Editing a nanobody against an Aerococcus YokE-like PH domain-containing protein

The target is a YokE-like PH domain-containing protein from Aerococcus, or possibly one domain of it: MNEALKIENINKFFDEIGKPVSTNFVYGYEDPKNSSFLLLGSLSVIDQKYYIAAFFENEIVLAPLTRTGKFQGNYISIPQNQIKDIRVKKGLIQYKVIIDIDNQKYILKCNKFIFNIPWQKENIQHLENNAWYIK

The starting nanobody, numbered sequentially rather than by an antibody scheme, is: EVQLVESGGGLVQPGGSLRLSCAASGRNFSSWSVGWFRQAPGKGRELVASISGGDDKTYYPDSVEGRFTISRDNAKRMVYLQMNSLRAEDTAVYYCAALVPREKGRLTLYWGQGTQVTVSS

Structure prediction before any mutation:
């Protein structure tokens, strides 16, 4: 069981960093072939490609998860003024959240159906319907 | 406050070598994780080497392993990329990038401006 994927643990992490969440977050992973996110994975000193991504009015927060699905206490902030566009591309089994930053694209893959994560589908829909930086 | 400036790029023949340098400014450089990325025309940026803050663990993709070596000098706030056995497909703009620890677990990503490496006969 992934501890970080329980809503209580997600709320706890984001409360502790002073950035409380409601439905403005998703669970996703980077494609191993996506060079835009390799720095984040490699520089975190862990073999983990998974994140909780939270979307705030003034920033996007990427919180990397360990292989066992736990928060590590660190996170990456992408300020809104560096973000040119956020798009959602719907696939058959997953959504792609595409974040354009200057001349770089970051692609977060979000599976539609994840066992024991009932909030994921709902949160993706809320973010898509309400623009991807609503708190 | 944080700046990264690359140097050492140039024109080199296949099979040759180059050493890139990344000069960093800022506090607590030894805790920064630093990587080298490259971007060929019409392609996305790809990681070619990284070195973790604190423990200096290195990481290389298969395409450059055995040919490229990343190293750092914390006293001089420098990161180096030694590139050996260069090939035409190594031609790209090379960027230095850093994840810099901030308050309460926050990491901020910084990029340098890039230095051109051209491998051509």
């Amino acid at each position: 069981m992934n501890e970080a994927l329980k809503i209580e643990n997600i709320n706890k992490f984001f409360d502790e960093i002073g950035k409380p969440v409601s439905t403005n977050f998703v669970y996703g992973y980077e494609d191993p072939k996506n060079s835009s996110f390799l720095l984040l994975g490699s520089l975190s000193v862990i073999d983990q490609k998974y994140y909780i991504a939270a979307f705030f009015e003034n920033e996007i927060v990427l919180a990397p998860l360990t292989r066992t699905g736990k928060f590590q206490g660190n996170y990456i902030s992408i300020p809104q003024n560096q973000i040119k566009d956020i798009r959602v591309k719907k696939g058959l089994i997953q959504y792609k959240v595409i974040i354009d930053i200057d001349n770089q694209k970051y692609i977060l893959k979000c599976n539609k159906f994840i066992f024991n994560i009932p909030w994921q589908k709902e949160n993706i829909q809320h973010l898509e319907n309400n623009a991807w930086y609503i708190k | 406050e944080v700046q990264l400036v690359e140097s050492g790029g140039g024109l080199v023949q296949p099979g040759g070598s180059l050493r890139l340098s990344c000069a960093a400014s800022g506090r607590n450089f030894s805790s920064w994780s630093v990587g080298w990325f490259r971007q060929a025309p019409g392609k996305g940026r790809e990681l070619v080497a990284s070195i973790s803050g604190g423990d200096d663990k290195t990481y290389y993709p298969d395409s450059v392993e055995g040919r490229f070596t990343i190293s750092r000098d914390n006293a001089k706030r420098m990161v180096y990329l030694q590139m050996n056995s260069l090939r035409a497909e190594d031609t790209a703009v090379y960027y230095c990038a850093a994840l810099v620890p901030r308050e309460k677990g926050r990491l901020t990503l910084y990029w340098g401006q890039g230095t051109q490496v051209t491998v051509s006969s």

All structures and outcomes here are a model's predictions, not laboratory measurements.

The first mutant changes glycine 35 to methionine in the nanobody's CDR1, and predicted binding is reduced. Gly35 only grazes the target's Leu39, and with methionine there the model cannot place the nanobody reliably. A hydrophobic side chain might seem a good partner for leucine, but this site may lack room for one so long. The starting design remains the running best.

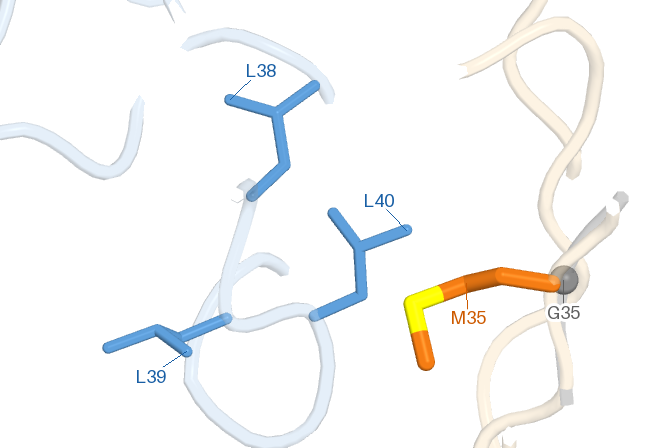
Glycine 35 to methionine, with the old residue in gray, the new one in orange and target Leu38, Leu39 and Leu40 in blue. Dashes in these pictures mark polar contacts in a single prediction; the text follows the consensus of the predictions, so the two can differ.

Changing valine 34 to leucine in CDR1 along with serine 52 to aspartate in CDR2 weakens predicted binding. Both original residues lightly touch the target's Leu43, and Ser52 also brushes target Ser42. The mutant has no dependable docking, so it cannot tell us whether the extra bulk, the new charge or their combination is responsible. Neither edit is kept.

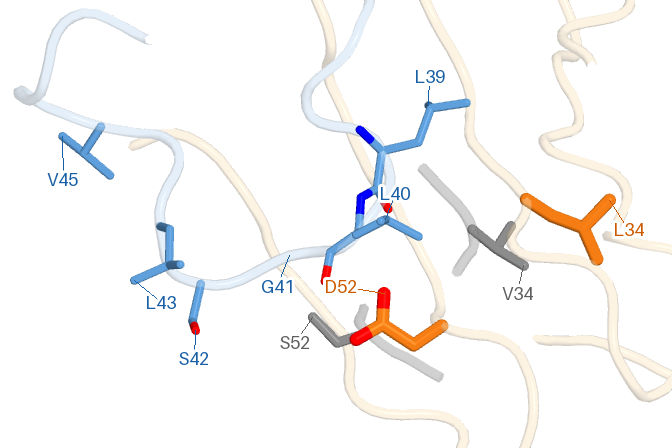
Valine 34 to leucine and serine 52 to aspartate, with target Leu39 through Leu43 and Val45.

With serine 52 to aspartate alone, predicted binding is essentially unchanged. Asp52 rests more fully against the target's Leu43, and the nanobody shifts so that its framework Trp111 meets target Gln104. Since aspartate is tolerated, the previous loss probably comes from the binder's Leu34, alone or in combination. The added contacts bring no clear benefit, and the edit is set aside.

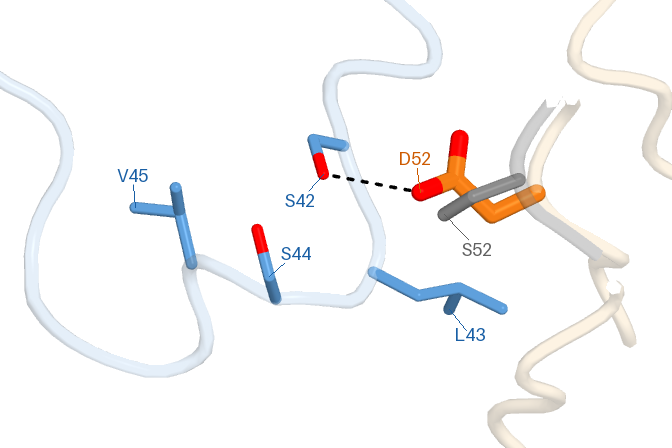
Serine 52 to aspartate, with target Ser42, Leu43, Ser44 and Val45.

The pairing of serine 33 to threonine in CDR1 and aspartate 55 to lysine in CDR2 is predicted to be tolerated, without a gain. Ser33 lies against the target's Leu43, whereas Thr33 lies against its Leu40, trading one leucine for another. Binder position 55 has no consistent partner with either charge, which may explain why the reversal passes unnoticed. The starting design stays.

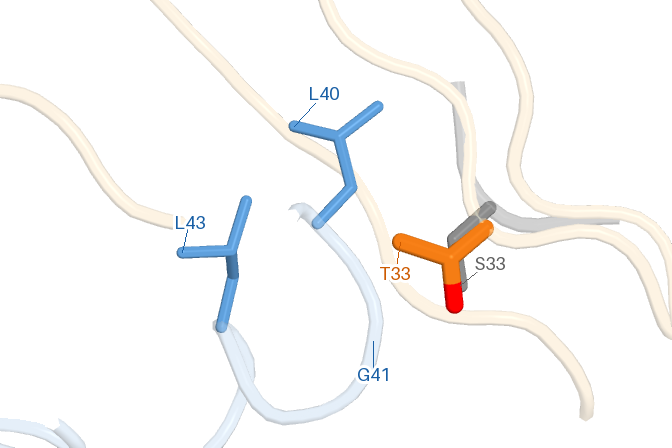
Serine 33 to threonine, with target Leu40, Gly41 and Leu43.

A mutant combining serine 33 to asparagine with arginine 106 to glutamate in CDR3 underperforms in silico and is dropped. Beforehand, Ser33 contacts target Leu43 and Arg106 lies against target Tyr75; afterwards, no convincing complex emerges. Arginine's long, flat-ended cation generally suits an aromatic ring better than glutamate does, but this mutant alone cannot separate the two edits.

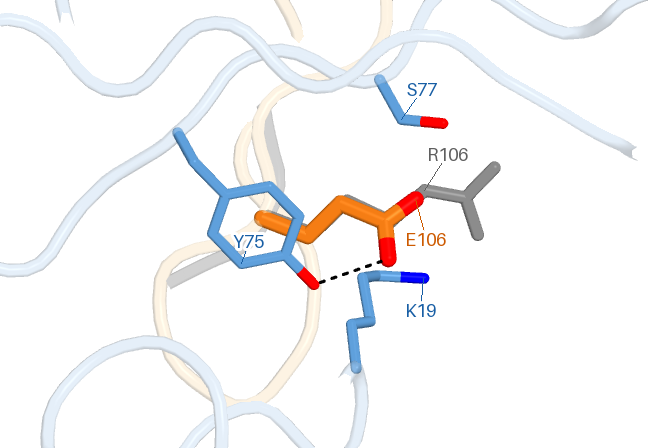
Arginine 106 to glutamate, with target Lys19, Tyr75 and Ser77.

When serine 33 to asparagine comes instead with threonine 108 to valine in CDR3, predicted binding is improved. The nanobody shifts, and position 33 leaves the target's Leu43 to settle against Leu39 and hydrogen bond to its backbone. An amide suits such a loop, whose leucines offer polar partners only through the main chain. Val108 brushes target Ser77, where threonine had no stable contact, and the binder's Arg106 now leans on Ser77 too.

Neither edit can claim the gain alone, and both enter the running best. Because Asn33 is acceptable here, Glu106 becomes the likelier cause of the preceding loss.

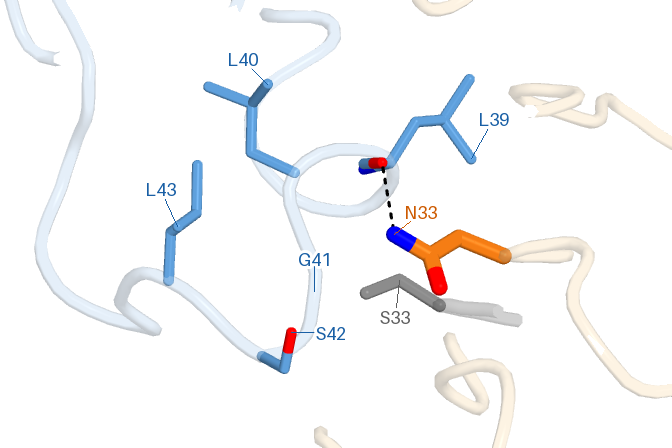
Serine 33 to asparagine, with target Leu39, Leu40, Gly41, Ser42 and Leu43.

Changing glycine 105 to alanine and arginine 106 to threonine, both in CDR3, makes predicted binding far weaker. In the running best, Gly105 forms a main-chain hydrogen bond with target Tyr75, while Arg106 lies across target Tyr75 and Ser77 and hydrogen bonds to the serine. The mutant cannot be docked with confidence. Threonine may be too short to replace arginine, and alanine may restrict the loop's backbone, though their effects cannot be separated. Both are discarded.

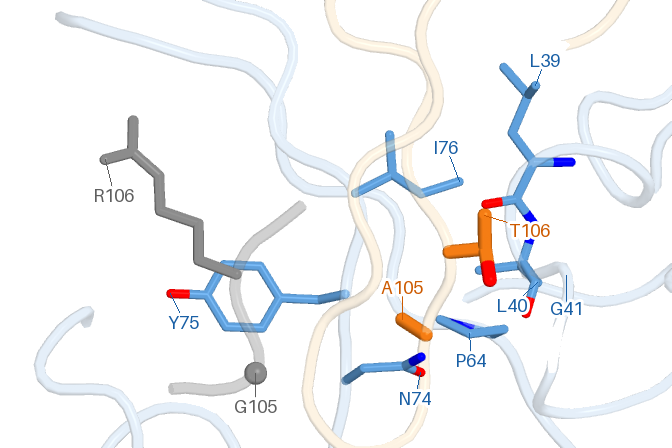
Glycine 105 to alanine and arginine 106 to threonine, overlaid on the earlier design's pose, with target residues including Asn74, Tyr75 and Ile76.

The next mutant, asparagine 28 to threonine in CDR1, outperforms the running best in silico. Neither residue makes a lasting contact with the target, so the contacts do not explain the gain. An effect on loop shape is possible, but only a guess. Thr28 is carried forward.

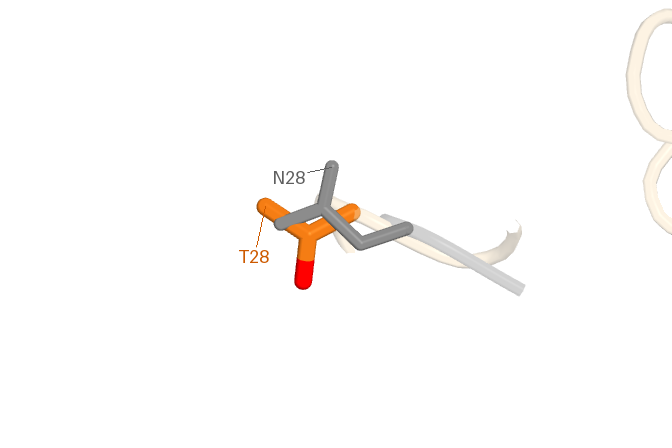
Asparagine 28 to threonine, with no target residue near enough to draw.

Alanine 97 to glycine, at the base of CDR3, is predicted to be severely damaging and is not kept. Ala97 has no regular target partner, and Gly97 only skims target Leu39. Elsewhere, the binder's framework Arg45 loses its hydrogen bond to the backbone of target Lys105 and comes to rest against Gln104. The binder's Arg106 also moves away from the like charge of target Lys19, evidently without compensating. Removing the methyl group may loosen the support beneath CDR3 and disturb how the framework sits.

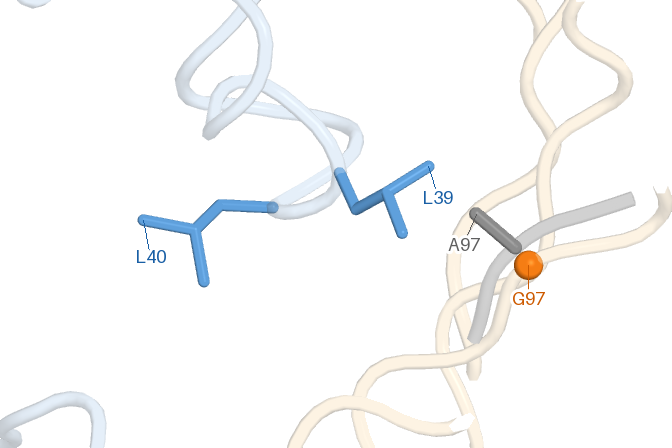
Alanine 97 to glycine, with target Leu39 and Leu40.

With glycine 105 to arginine, the nanobody is less likely to bind, by the model. Locally the edit looks attractive: Arg105 keeps the main-chain bond to target Tyr75, lies against target Gly73 and Tyr75, and forms a salt bridge with target Glu16. But the whole nanobody shifts. Its Tyr59 and Trp111 gain contacts with target Ser44 and Ser36, respectively, and its Arg106 leaves target Lys19, while its Arg45 loses the bond to target Lys105 and its Leu99 parts from target Ile76. The new seating apparently costs more than the salt bridge returns, so glycine stays.

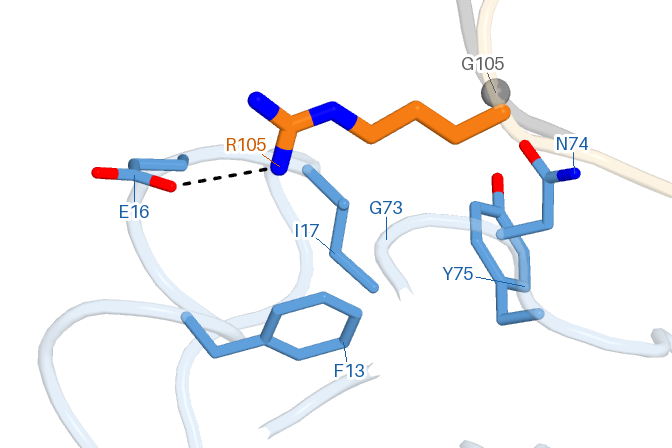
Glycine 105 to arginine, with target residues including Glu16, Gly73 and Tyr75.

Predicted binding is sharply reduced by valine 108 to histidine. In the running best, Val108 now sits against the target's Pro79, a compact hydrophobic side chain on a nonpolar ring. With histidine, the model finds no trustworthy arrangement. The larger, more polar imidazole probably fits this spot poorly, and valine is retained.

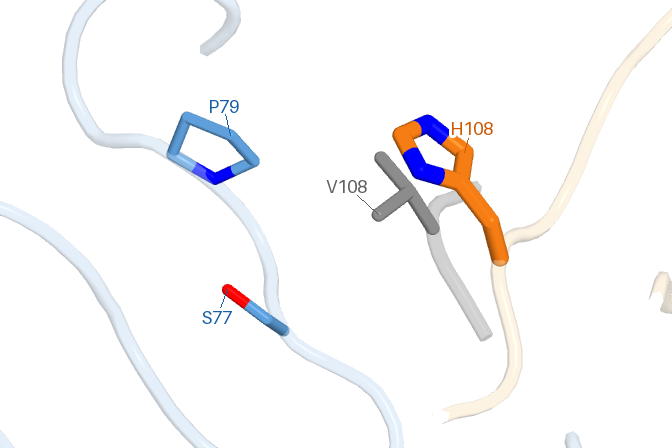
Valine 108 to histidine, with target Ser77 and Pro79.

Changing tyrosine 110 to arginine at the end of CDR3 gives much weaker predicted binding. Either residue only just reaches target Gln82, so the local contact explains little. The binder's Leu107 gains contacts with target Tyr75 and Ile76, and its Arg106 draws away from target Lys19, but its Arg45 again exchanges the bond to target Lys105 for contact with Gln104. Tyrosine may help hold CDR3 in shape, and it stays.

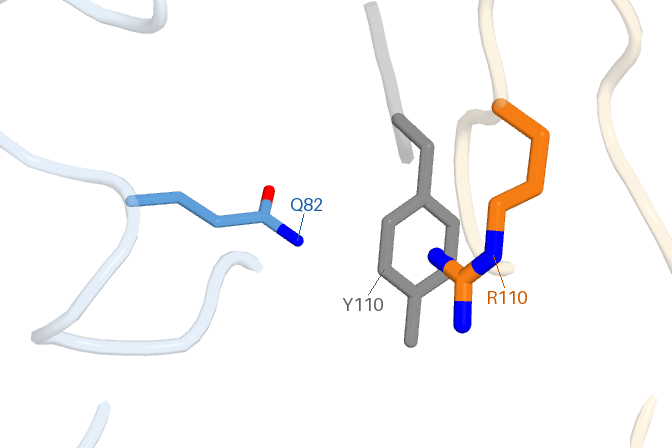
Tyrosine 110 to arginine, with target Gln82.

Together, serine 50 to aspartate and aspartate 56 to glycine in CDR2 make predicted binding stronger. Ser50 only grazes the target's Leu39, whereas Asp50 sits against it; binder position 56 has no steady partner before or after. The backbone of the binder's Gly112 gains a hydrogen bond to target Asn103, while its Leu99 loses contact with target Ile76. Aspartate is no obvious match for leucine, so the benefit may come from a subtle adjustment of fit or from glycine's freedom in the loop. Neither edit is tested alone, and both join the running best.

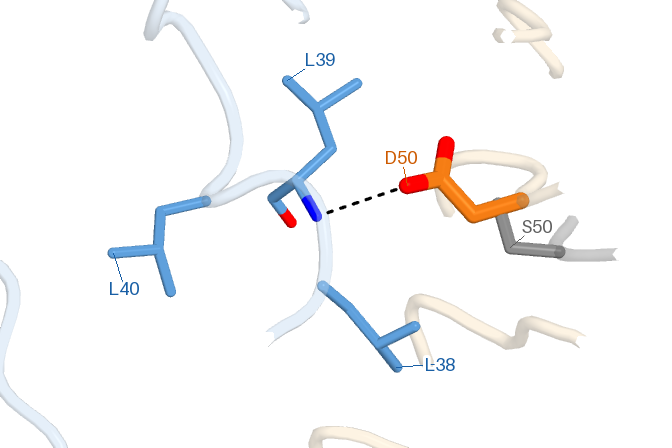
Serine 50 to aspartate, with target Leu38, Leu39 and Leu40.

Swapping two CDR3 neighbors, leucine 107 to valine and valine 108 to leucine, reduces predicted binding. Val107 preserves the main-chain bonds to target Tyr75 and Ser77 but loses leucine's contact with target Asn74. Leu108 touches target Ser77 as well as Pro79, while the binder's Leu109 comes away from target Tyr106. The composition is identical, which suggests that the placement of bulk matters along this strand. The swap is rejected.

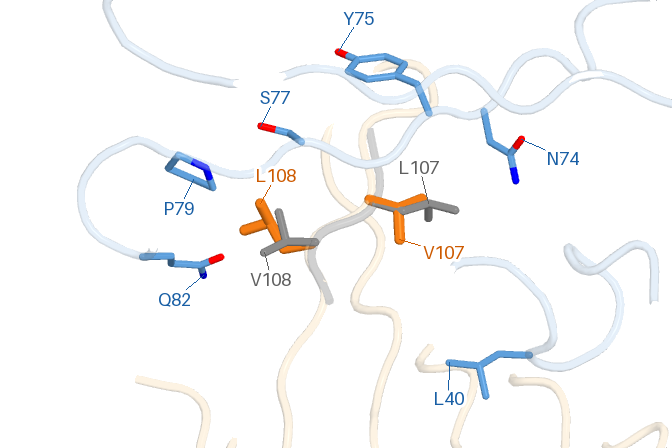
Leucine 107 to valine and valine 108 to leucine, with target residues including Asn74, Tyr75, Ser77 and Pro79.

The mutant with valine 34 to tryptophan and leucine 107 to glutamine underperforms by a wide margin in silico. Val34 has no persistent target contact in the running best, while Leu107 touches target Asn74 and pairs with the backbone of Tyr75 and Ser77. No reliable complex remains to inspect. Tryptophan could crowd the nanobody's own core, and glutamine removes a hydrophobic side chain from the paired strand. Either could be responsible, and neither is kept.

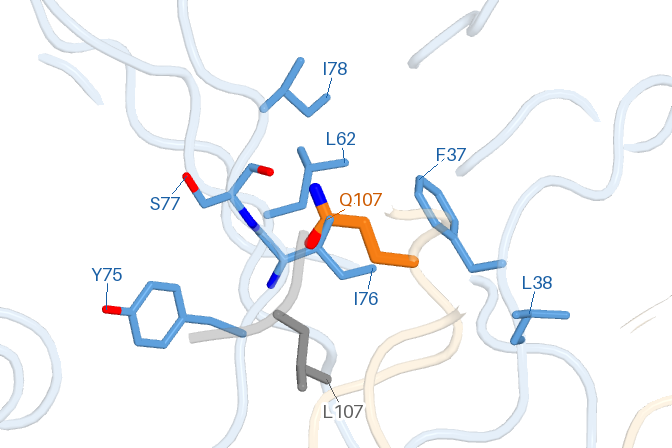
Leucine 107 to glutamine, overlaid on the earlier design's pose, with target residues including Leu38, Tyr75, Ile76 and Ser77.

Changing asparagine 33 to valine and valine 108 to glutamine leaves the nanobody far less likely to bind, by the model, and its placement becomes uncertain. Valine's side chain cannot reproduce the hydrogen bond from Asn33 to the backbone of target Leu39, and glutamine puts a long polar group where Val108 meets target Pro79. Both are plausible costs, though their shares are unknown. The running best stands.

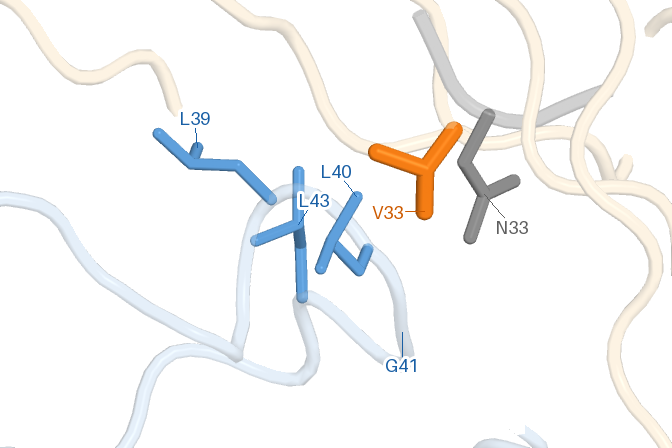
Asparagine 33 to valine, with target Leu39, Leu40, Gly41 and Leu43.

The best design overall carries asparagine 28 to threonine, serine 33 to asparagine, serine 50 to aspartate, aspartate 56 to glycine and threonine 108 to valine. Its predicted binding is much stronger than the starting design's, and the modelled interface is moderately confident.

Its sequence is: EVQLVESGGGLVQPGGSLRLSCAASGRTFSSWNVGWFRQAPGKGRELVADISGGDGKTYYPDSVEGRFTISRDNAKRMVYLQMNSLRAEDTAVYYCAALVPREKGRLVLYWGQGTQVTVSS

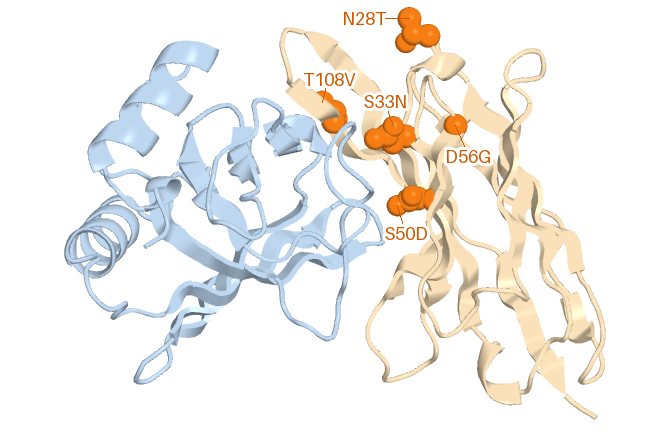
The whole final complex, with the target in pale blue, the binder in pale orange and the side chains that differ from the start as orange spheres.

Against this target, the predictions favor a CDR3 that pairs with the strand from Tyr75 to Pro79 through the backbones of the binder's Gly105 and Leu107. They prefer glycine at 105, leucine at 107 and a compact hydrophobic valine at 108 against target Pro79. At 106 they favor a long, positive arginine, which in the final design lies across target Tyr75 and Ser77 and forms a salt bridge with Glu59. The binder's Leu109 extends this surface to target Gln82 and Tyr106.

On the target's leucine-rich loop, the favored design sets its hydrophobic Leu47 and Leu99 against Leu38 and Leu40, respectively. Target Leu39 meets the binder's Asp50 and offers its backbone to the amide of the binder's Asn33. The framework contributes too: Phe37 meets target Ser36, Trp111 engages target Gln104 and Tyr106, and Arg45 hydrogen bonds to both the target's Lys33 to Ser36 loop and its Gln104 and Lys105.

The predictions argue against bulk at binder position 35 and probably 34, large polar residues at 108, and edits that cost Arg45 its bond to target Lys105, even when they add contacts elsewhere. They also favor keeping the binder's Thr28, Ala97 and Tyr110, which matter to the model despite making little or no contact with the target.